Designing a minibinder for a Chamaesiphon eIF-1/SUI1-like protein

The target is the translation initiation factor eIF-1/SUI1-like protein from Chamaesiphon.

Target sequence: MAKDTNKIAYREFGDEEPEEEVTELPPNQHKLKIEVSRKGKGGKTVTIVSGFQVSSETLISLTKTLKNQCGAGGAMKDNTIEIQGDHRQKLLEIVTKLGYKAKLSGG

Starting binder: SRAEAVFSGFTPEERALYMKGMLYNPIYIAARRTGIMSPEAKAFFAKNPQFFALKKKIDARFDAVDAWENQ

A model of the two together, with the target as the first chain:
């Protein structure tokens, strides 16, 4: 059984190594965007924070924190967090305190 | 109110602990992979280990309210 024996061992240590599949950037390596939208339920205003590159577990925790600090409902989707109402400045302050880089955009 | 529904039966001290701890919690979770947690966050969790049990209780209240608001 000599076929690919060296190749198999080399594959485990070579350029075929799996890449990191779970993304968790340190906060200060982010470029978050914070904007308002009227696409909320019933045309209501929501504030959208996008640009996260974090695990789903971290995003869940961030969503709970942002809802809690704003006293508002919200949800997460596709590395994006939506908070009901216009909370642009407060959300900028919170994520900056957490170490993320963010800017207000659009509107 | 949402706050009244969630925080009923918790002391003002418990509410304050929850609110402060929730500010640090995302970094605590992220640190499992980044290895980075500020000295301020480390000090908070070392001083307040009871935060995690409190968080579990209050988060369940928030989850119930949010489930009702889902459409």
């Amino acid at each position: 059984m000599a076929k690919d024996t060296n190749k198999i061992a080399y594959r485990e240590f070579g350029d075929e190594e799996p890449e990191e599949e779970v993304t968790e950037l340190p906060p200060n390596q982010h470029k978050l965007k914070i904007e308002v939208s009227r696409k909320g339920k019933g045309g209501k205003t929501v504030t959208i924070v996008s640009g996260f590159q974090v695990s789903s577990e971290t995003l869940i925790s961030l969503t709970k924190t942002l809802k809690n600090q704003c006293g508002a409902g919200g949800a997460m989707k596709d590395n994006t967090i939506e908070i009901q109402g216009d909370h642009r400045q407060k959300l900028l302050e919170i994520v900056t305190k957490l170490g993320y880089k963010a800017k207000l955009s659009g509107g | 109110s949402r706050a009244e529904a969630v925080f009923s039966g918790f002391t003002p001290e418990e509410r304050a602990l929850y609110m402060k701890g929730m500010l640090y919690n995302p970094i605590y979770i992220a640190a499992r992979r980044t290895g980075i947690m500020s000295p301020e966050a480390k000090a908070f969790f070392a001083k307040n280990p009871q935060f995690f049990a409190l968080k579990k209780k209050i988060d369940a209240r928030f989850d119930a309210v949010d489930a009702w608001e889902n459409q």

All structures and binding changes here are computed predictions, not laboratory measurements.

1. The binder's N25 hydrogen-bonds to target S61, and its D66 forms a salt bridge with target K67. Do N25D and D66E hurt binding? Result: No, they are predicted to help, and this variant becomes the working design. Both interactions persist, binder D63 gains a salt bridge with target K64, and binder K55 no longer sits near that like charge. Better charge matching may explain the gain.

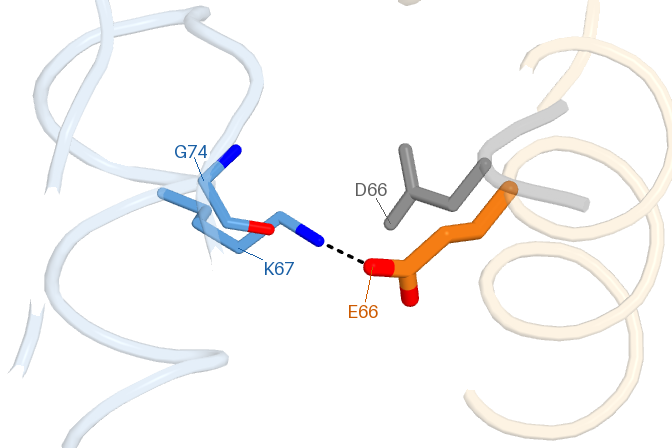
D66E beside target K67 and G74, with the old side chain gray, the new one orange and target residues blue. Dashes in these pictures mark polar contacts in a single prediction; only those that persist from model to model count as bonds in the text.

2. Binder M22 hydrogen-bonds through the backbone to target T65, while D25 and E66 engage target S61 and K67. Is binding diminished by M22L, D25L and E66D? Result: Yes, predicted binding is diminished, so the working design stands. L22 adds contact with target N68, but L25 only grazes S61 and D66 has no lasting partner. Losing a hydrogen bond and a salt bridge probably outweighs the added packing.

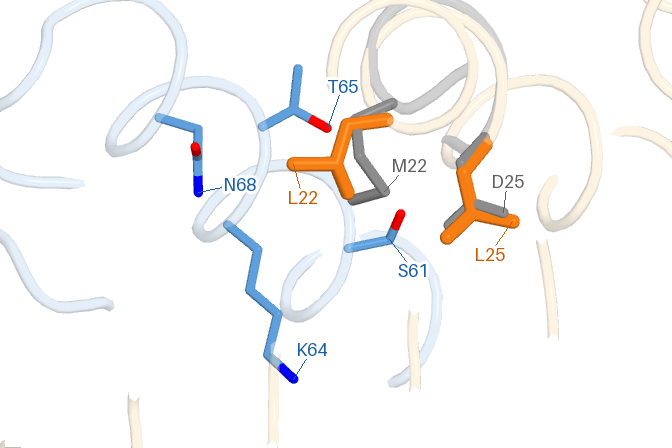
M22L and D25L near target S61, K64, T65 and N68.

3. Binder M19 lies against target N68 and Q69, and P26 against target S61, L62 and L98. Should M19K and P26I, with E66D at the K67 salt bridge, make binding worse? Result: Yes, it is expected to be far worse. No reliable bound arrangement emerges, so the new contacts are unknown. Adding charge and bulk at two packing positions may spoil the fit.

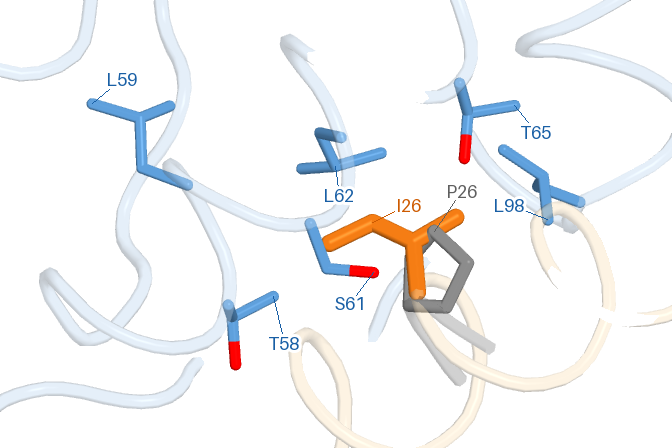
P26I overlaid on the earlier pose, near target S61, L62, T65 and L98.

4. Binder R2 brushes target A72 and G73, while Y18 and D25 hydrogen-bond to target N68 and S61. Do R2E, Y18F and D25E hurt binding? Result: Yes, predicted binding suffers greatly. E25 keeps its bond, but E2 makes no stable contact, and F18, lacking the hydroxyl, merely rests against N68. That missing bond is a plausible cause, though the charge reversal could also matter.

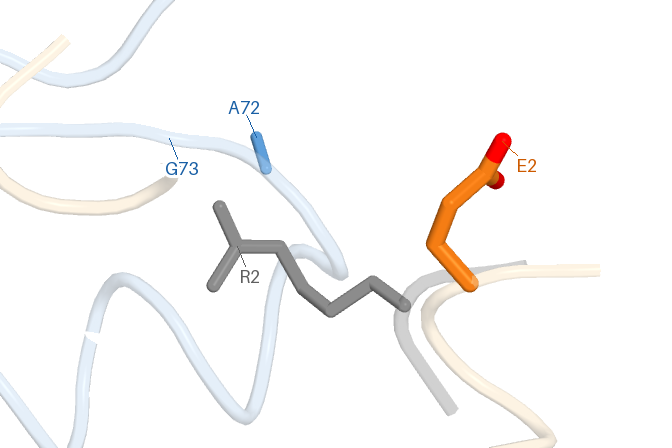
R2E beside target A72 and G73.

5. Binder I27 touches target P27, L98 and Y100, A30 touches target E24, and R33 touches target V22 and E24. Is binding diminished by I27L, A30K and R33Y? Result: Yes, sharply, in the prediction. The binder cannot be placed with confidence. Perhaps lysine crowds the space alanine occupies, or tyrosine removes a charge suited to this acidic target loop.

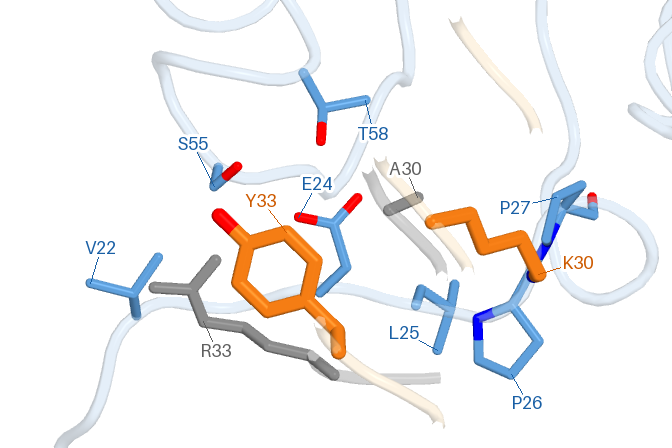
R33Y and A30K overlaid on the earlier pose, near target V22, E24, S55 and T58.

6. Binder M22 has its backbone bond to target T65, and F62 lies across target K64, K67 and N68. Should the variant with M22A and F62N bind worse than the working design? Result: Yes, it is predicted to bind far worse. Its placement is uncertain, but giving up two large hydrophobic side chains likely weakens packing at the interface or within the binder.

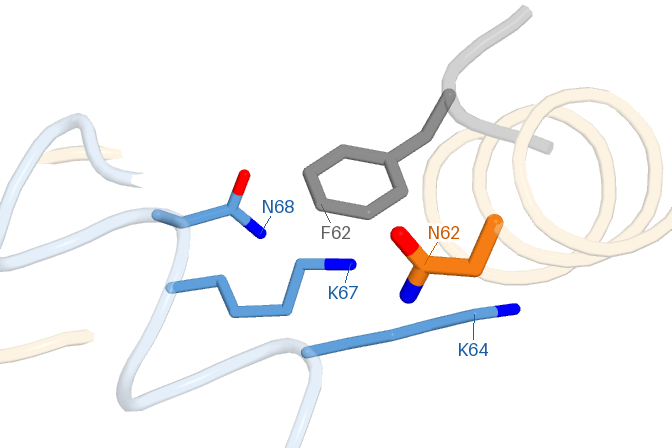
F62N overlaid on the earlier pose, near target K64, K67 and N68.

7. Binder K20 has no regular target partner, M22 bonds to target T65, and I36 touches target P26. Do K20E, M22L and I36K hurt binding? Result: No, they help predicted binding, and all three enter the working design. The binder shifts, and L22 keeps the backbone bond while nestling against target T65, N68 and Q69. E20 remains unpartnered, and K36 only skims target E16. Leucine's packing is the likeliest contributor, which would suggest that its companions caused the loss in variant 2, but it is not tested alone.

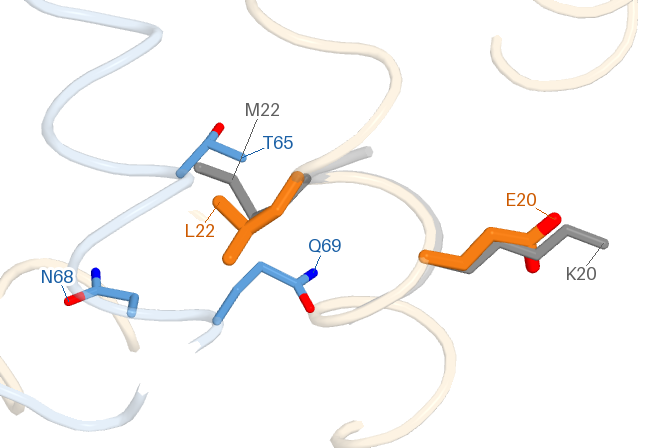
M22L and K20E with target T65, N68 and Q69, the old binder overlaid on the new pose.

8. Binder L22 now contacts target T65, N68 and Q69, F62 touches N68, and E66 reaches target K67, G73 and the G74 backbone. Is binding diminished by L22P, F62Q and E66D? Result: Yes, modelled binding is greatly diminished. No dependable complex is found. Proline may distort the binder's second helix, while the other mutations remove an aromatic ring and shorten a well-connected acid.

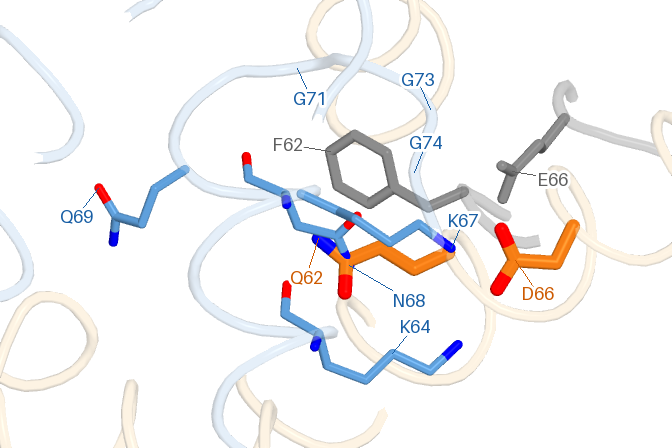
E66D and F62Q overlaid on the earlier pose, near target K67, N68, G73 and G74.

9. Binder L22 sits against target T65, N68 and Q69, A30 grazes target E24 and T58, and R33 hydrogen-bonds to target S55 and pairs with target E57. Should L22F, A30L and R33V make binding worse? Result: Yes, far worse, according to the prediction. The new contacts are too uncertain to read. Valine cannot replace arginine's polar interactions, and the two larger side chains may not fit.

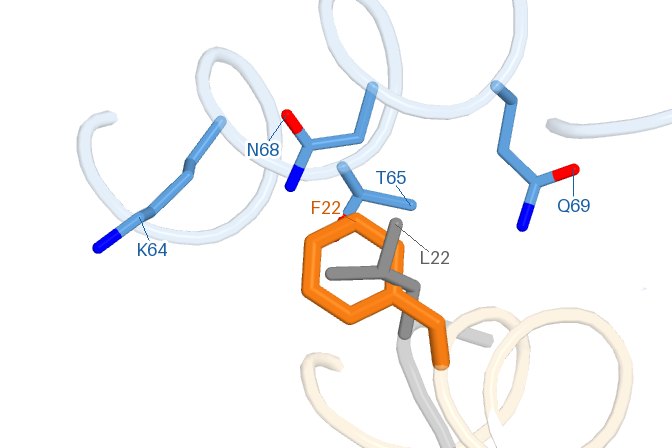
L22F near target K64, T65, N68 and Q69.

10. Binder M19 touches target Q69 and shares a backbone hydrogen bond with it, while F10 and I27 have no consistent target contact. Do F10Y, M19L and I27E hurt binding? Result: No, computed binding improves, and this becomes the working design. L19 keeps methionine's contacts, and Y10 and E27 find no steady partner, so local contacts do not explain the gain. It may be indirect, since binder R2 gains a hydrogen bond to the target's A72 backbone and R33 now touches target E24.

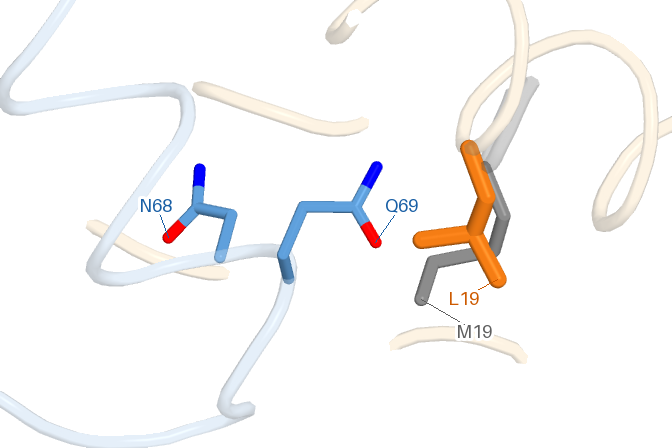
M19L beside target N68 and Q69.

11. Binder D25 and D59 hydrogen-bond to target S61 and N68 respectively, and F62 leans on N68. Is binding diminished by D25P, D59S and F62V? Result: Yes, it is predicted to fall steeply. No trustworthy pose results. Proline has no side-chain group to bond with S61, and the smaller serine and valine may fall short of N68.

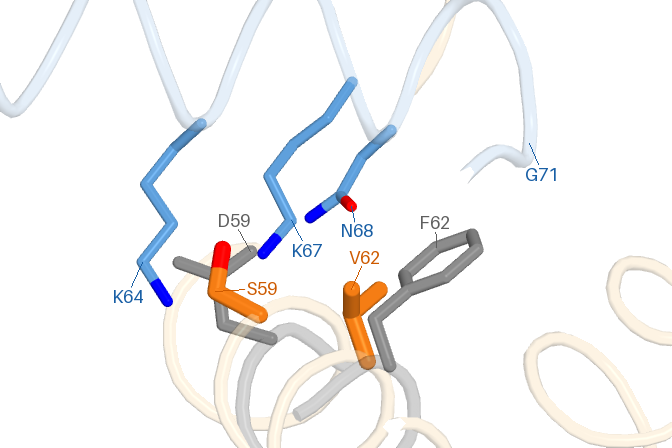
D59S and F62V overlaid on the earlier pose, near target K64, K67, N68 and G71.

12. Binder R2 hydrogen-bonds to the backbone of target A72, while R32 has no stable target contact. Should the variant with R2Y and R32H bind worse? Result: Yes, it is expected to bind far worse. Y2 rests on target G71 and A72 without that bond, and H32 just brushes target I8. The binder shifts, and its D59 loses the bond to target N68. The lost hydrogen bonds probably cost more than the new packing returns.

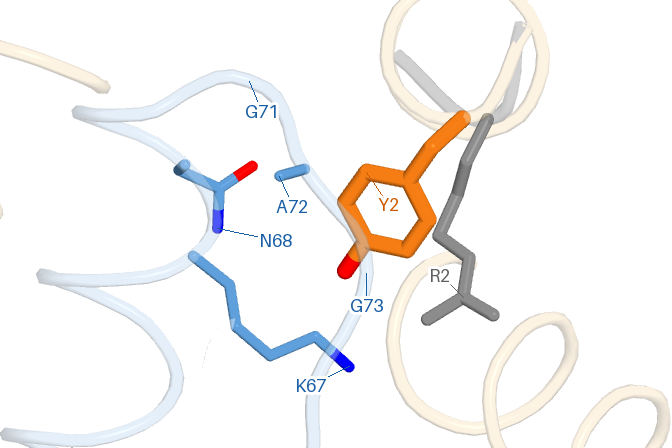
R2Y near target G71, A72 and G73, the old binder overlaid on the new pose.

13. Binder L19 touches target Q69, L22 touches target T65 and N68, and E66 engages target K67, G73 and G74. Do L19K, L22M and E66D hurt binding? Result: Yes, they badly hurt modelled binding. K19 keeps its Q69 contacts but sits near the like charge of target K90. M22 trades N68 for target K64, and D66 keeps only the salt bridge. Binder Y18 and D59 also lose their bonds to N68, so both repulsion and a looser hold on N68 may contribute.

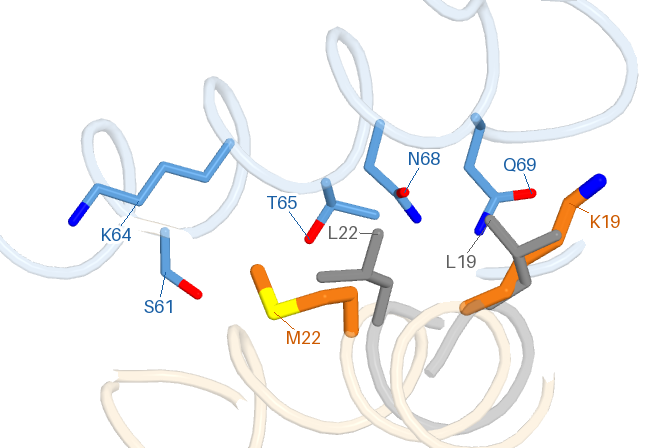
L22M and L19K near target K64, T65, N68 and Q69.

14. The binder's L19 and L22 together cover target T65, N68 and Q69. Is binding diminished by L19D and L22M? Result: Yes, predicted binding is much diminished. Both backbone bonds survive, but D19 stops packing against Q69 and M22 again leaves N68 for target K64. Binder R2 also loses its bond to target A72. The leucines seem to fit this helix surface better, even though its residues are polar.

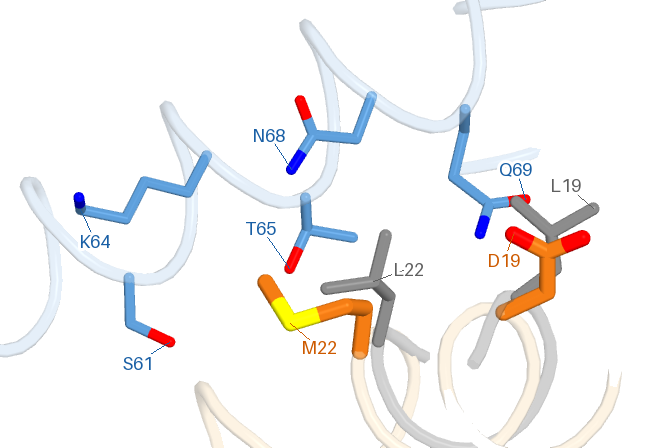
L22M and L19D near target K64, T65, N68 and Q69.

15. Binder L19 rests on target Q69, and E66 links target K67 with the G73 and G74 segment. Should L19N and E66D make binding worse? Result: Yes, it is computed to be far worse. N19 gains a hydrogen bond to target N68 but loses the Q69 packing, and D66 scarcely reaches K67. Binder Y18 and R2 lose their hydrogen bonds, and R2 approaches the positive K67. The new bond apparently cannot offset these costs.

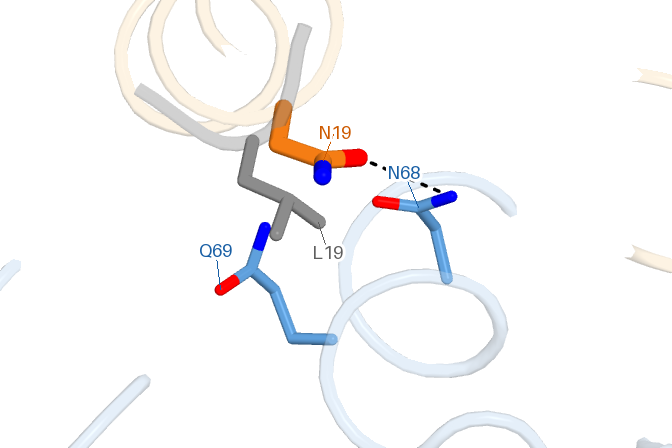
L19N beside target N68 and Q69.

16. Binder F45 has no lasting target contact, whereas L19 meets target Q69 and E66 meets target K67, G73 and G74. Do L19N, F45L and E66D hurt binding? Result: Yes, the predicted loss is large. L45 also lacks a partner, N19 keeps only the backbone bond, and D66 keeps only the salt bridge. Variant 15 fares badly without F45L, which points to the shared mutations and suggests that pairing with K67 is not enough.

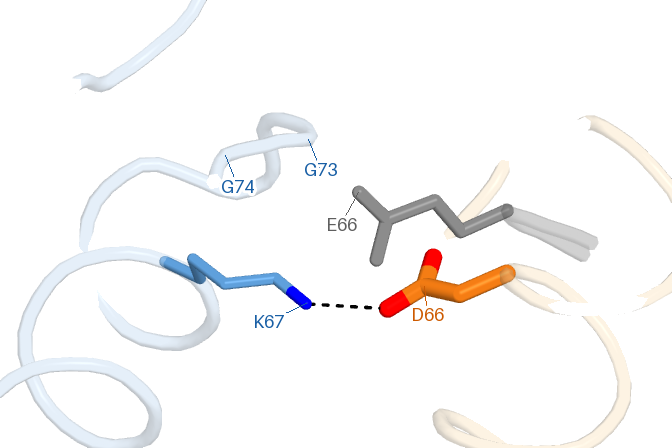
E66D beside target K67, G73 and G74.

17. Binder P26 lies against target S61 and L62, while L19 and L22 cover target T65, N68 and Q69. Is binding diminished by L19K, L22M and P26V? Result: Yes, it is expected to drop greatly. K19 retains the Q69 contacts and V26 adds T65, but M22 loses N68. These modest changes explain little of so large a drop, although the loss at N68 echoes variants 13 and 14.

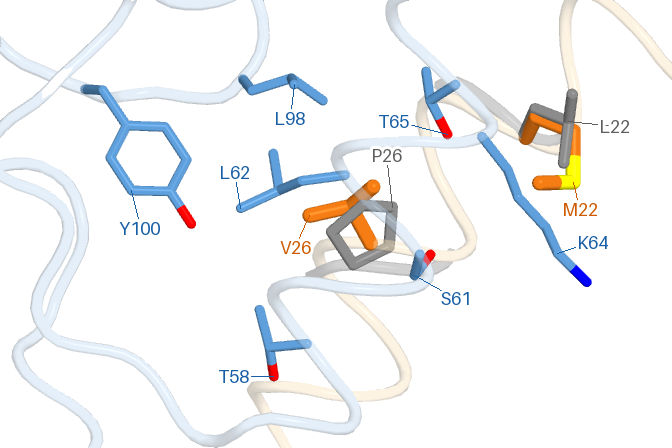
P26V and L22M near target S61, L62 and T65, the old binder overlaid on the new pose.

The best design is variant 10, which is predicted to bind far better than the starting binder and has a confidently modelled interface. It carries F10Y, M19L, K20E, M22L, N25D, I27E, I36K and D66E.

Final binder: SRAEAVFSGYTPEERALYLEGLLYDPEYIAARRTGKMSPEAKAFFAKNPQFFALKKKIDARFDAVEAWENQ

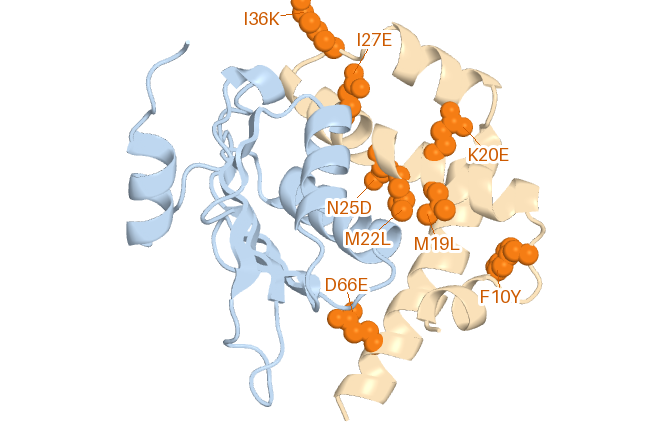
The final complex, with the target pale blue, the binder pale orange and side chains that differ from the start as orange spheres.

What does this target want from a binder? The predictions favor covering the target helix from E57 to Q69 with a mix of packing and hydrogen bonds. Leucines at binder positions 19 and 22 suit target T65, N68 and Q69, while the binder's Y18 hydroxyl, D59 carboxylate and F62 ring surround N68. Further along, binder D25 bonds to target S61, with binder P26 and I29 packed alongside.

The predictions also favor complementary charges with enough reach. Binder D63 pairs with target K64, and glutamate at binder position 66 reaches both target K67 and the G74 backbone. Arginines hold the two ends, with binder R2 at the target's A72 backbone and R33 at target E24, S55 and E57.

They disfavor charged or polar residues at binder position 19, replacing leucine at 22, shortening E66 to aspartate, adding prolines to the second helix, and giving up R2, P26, R33 or F62. Every variant combines mutations, so these preferences are inferences from the pattern of outcomes, best supported at positions 19, 22 and 66.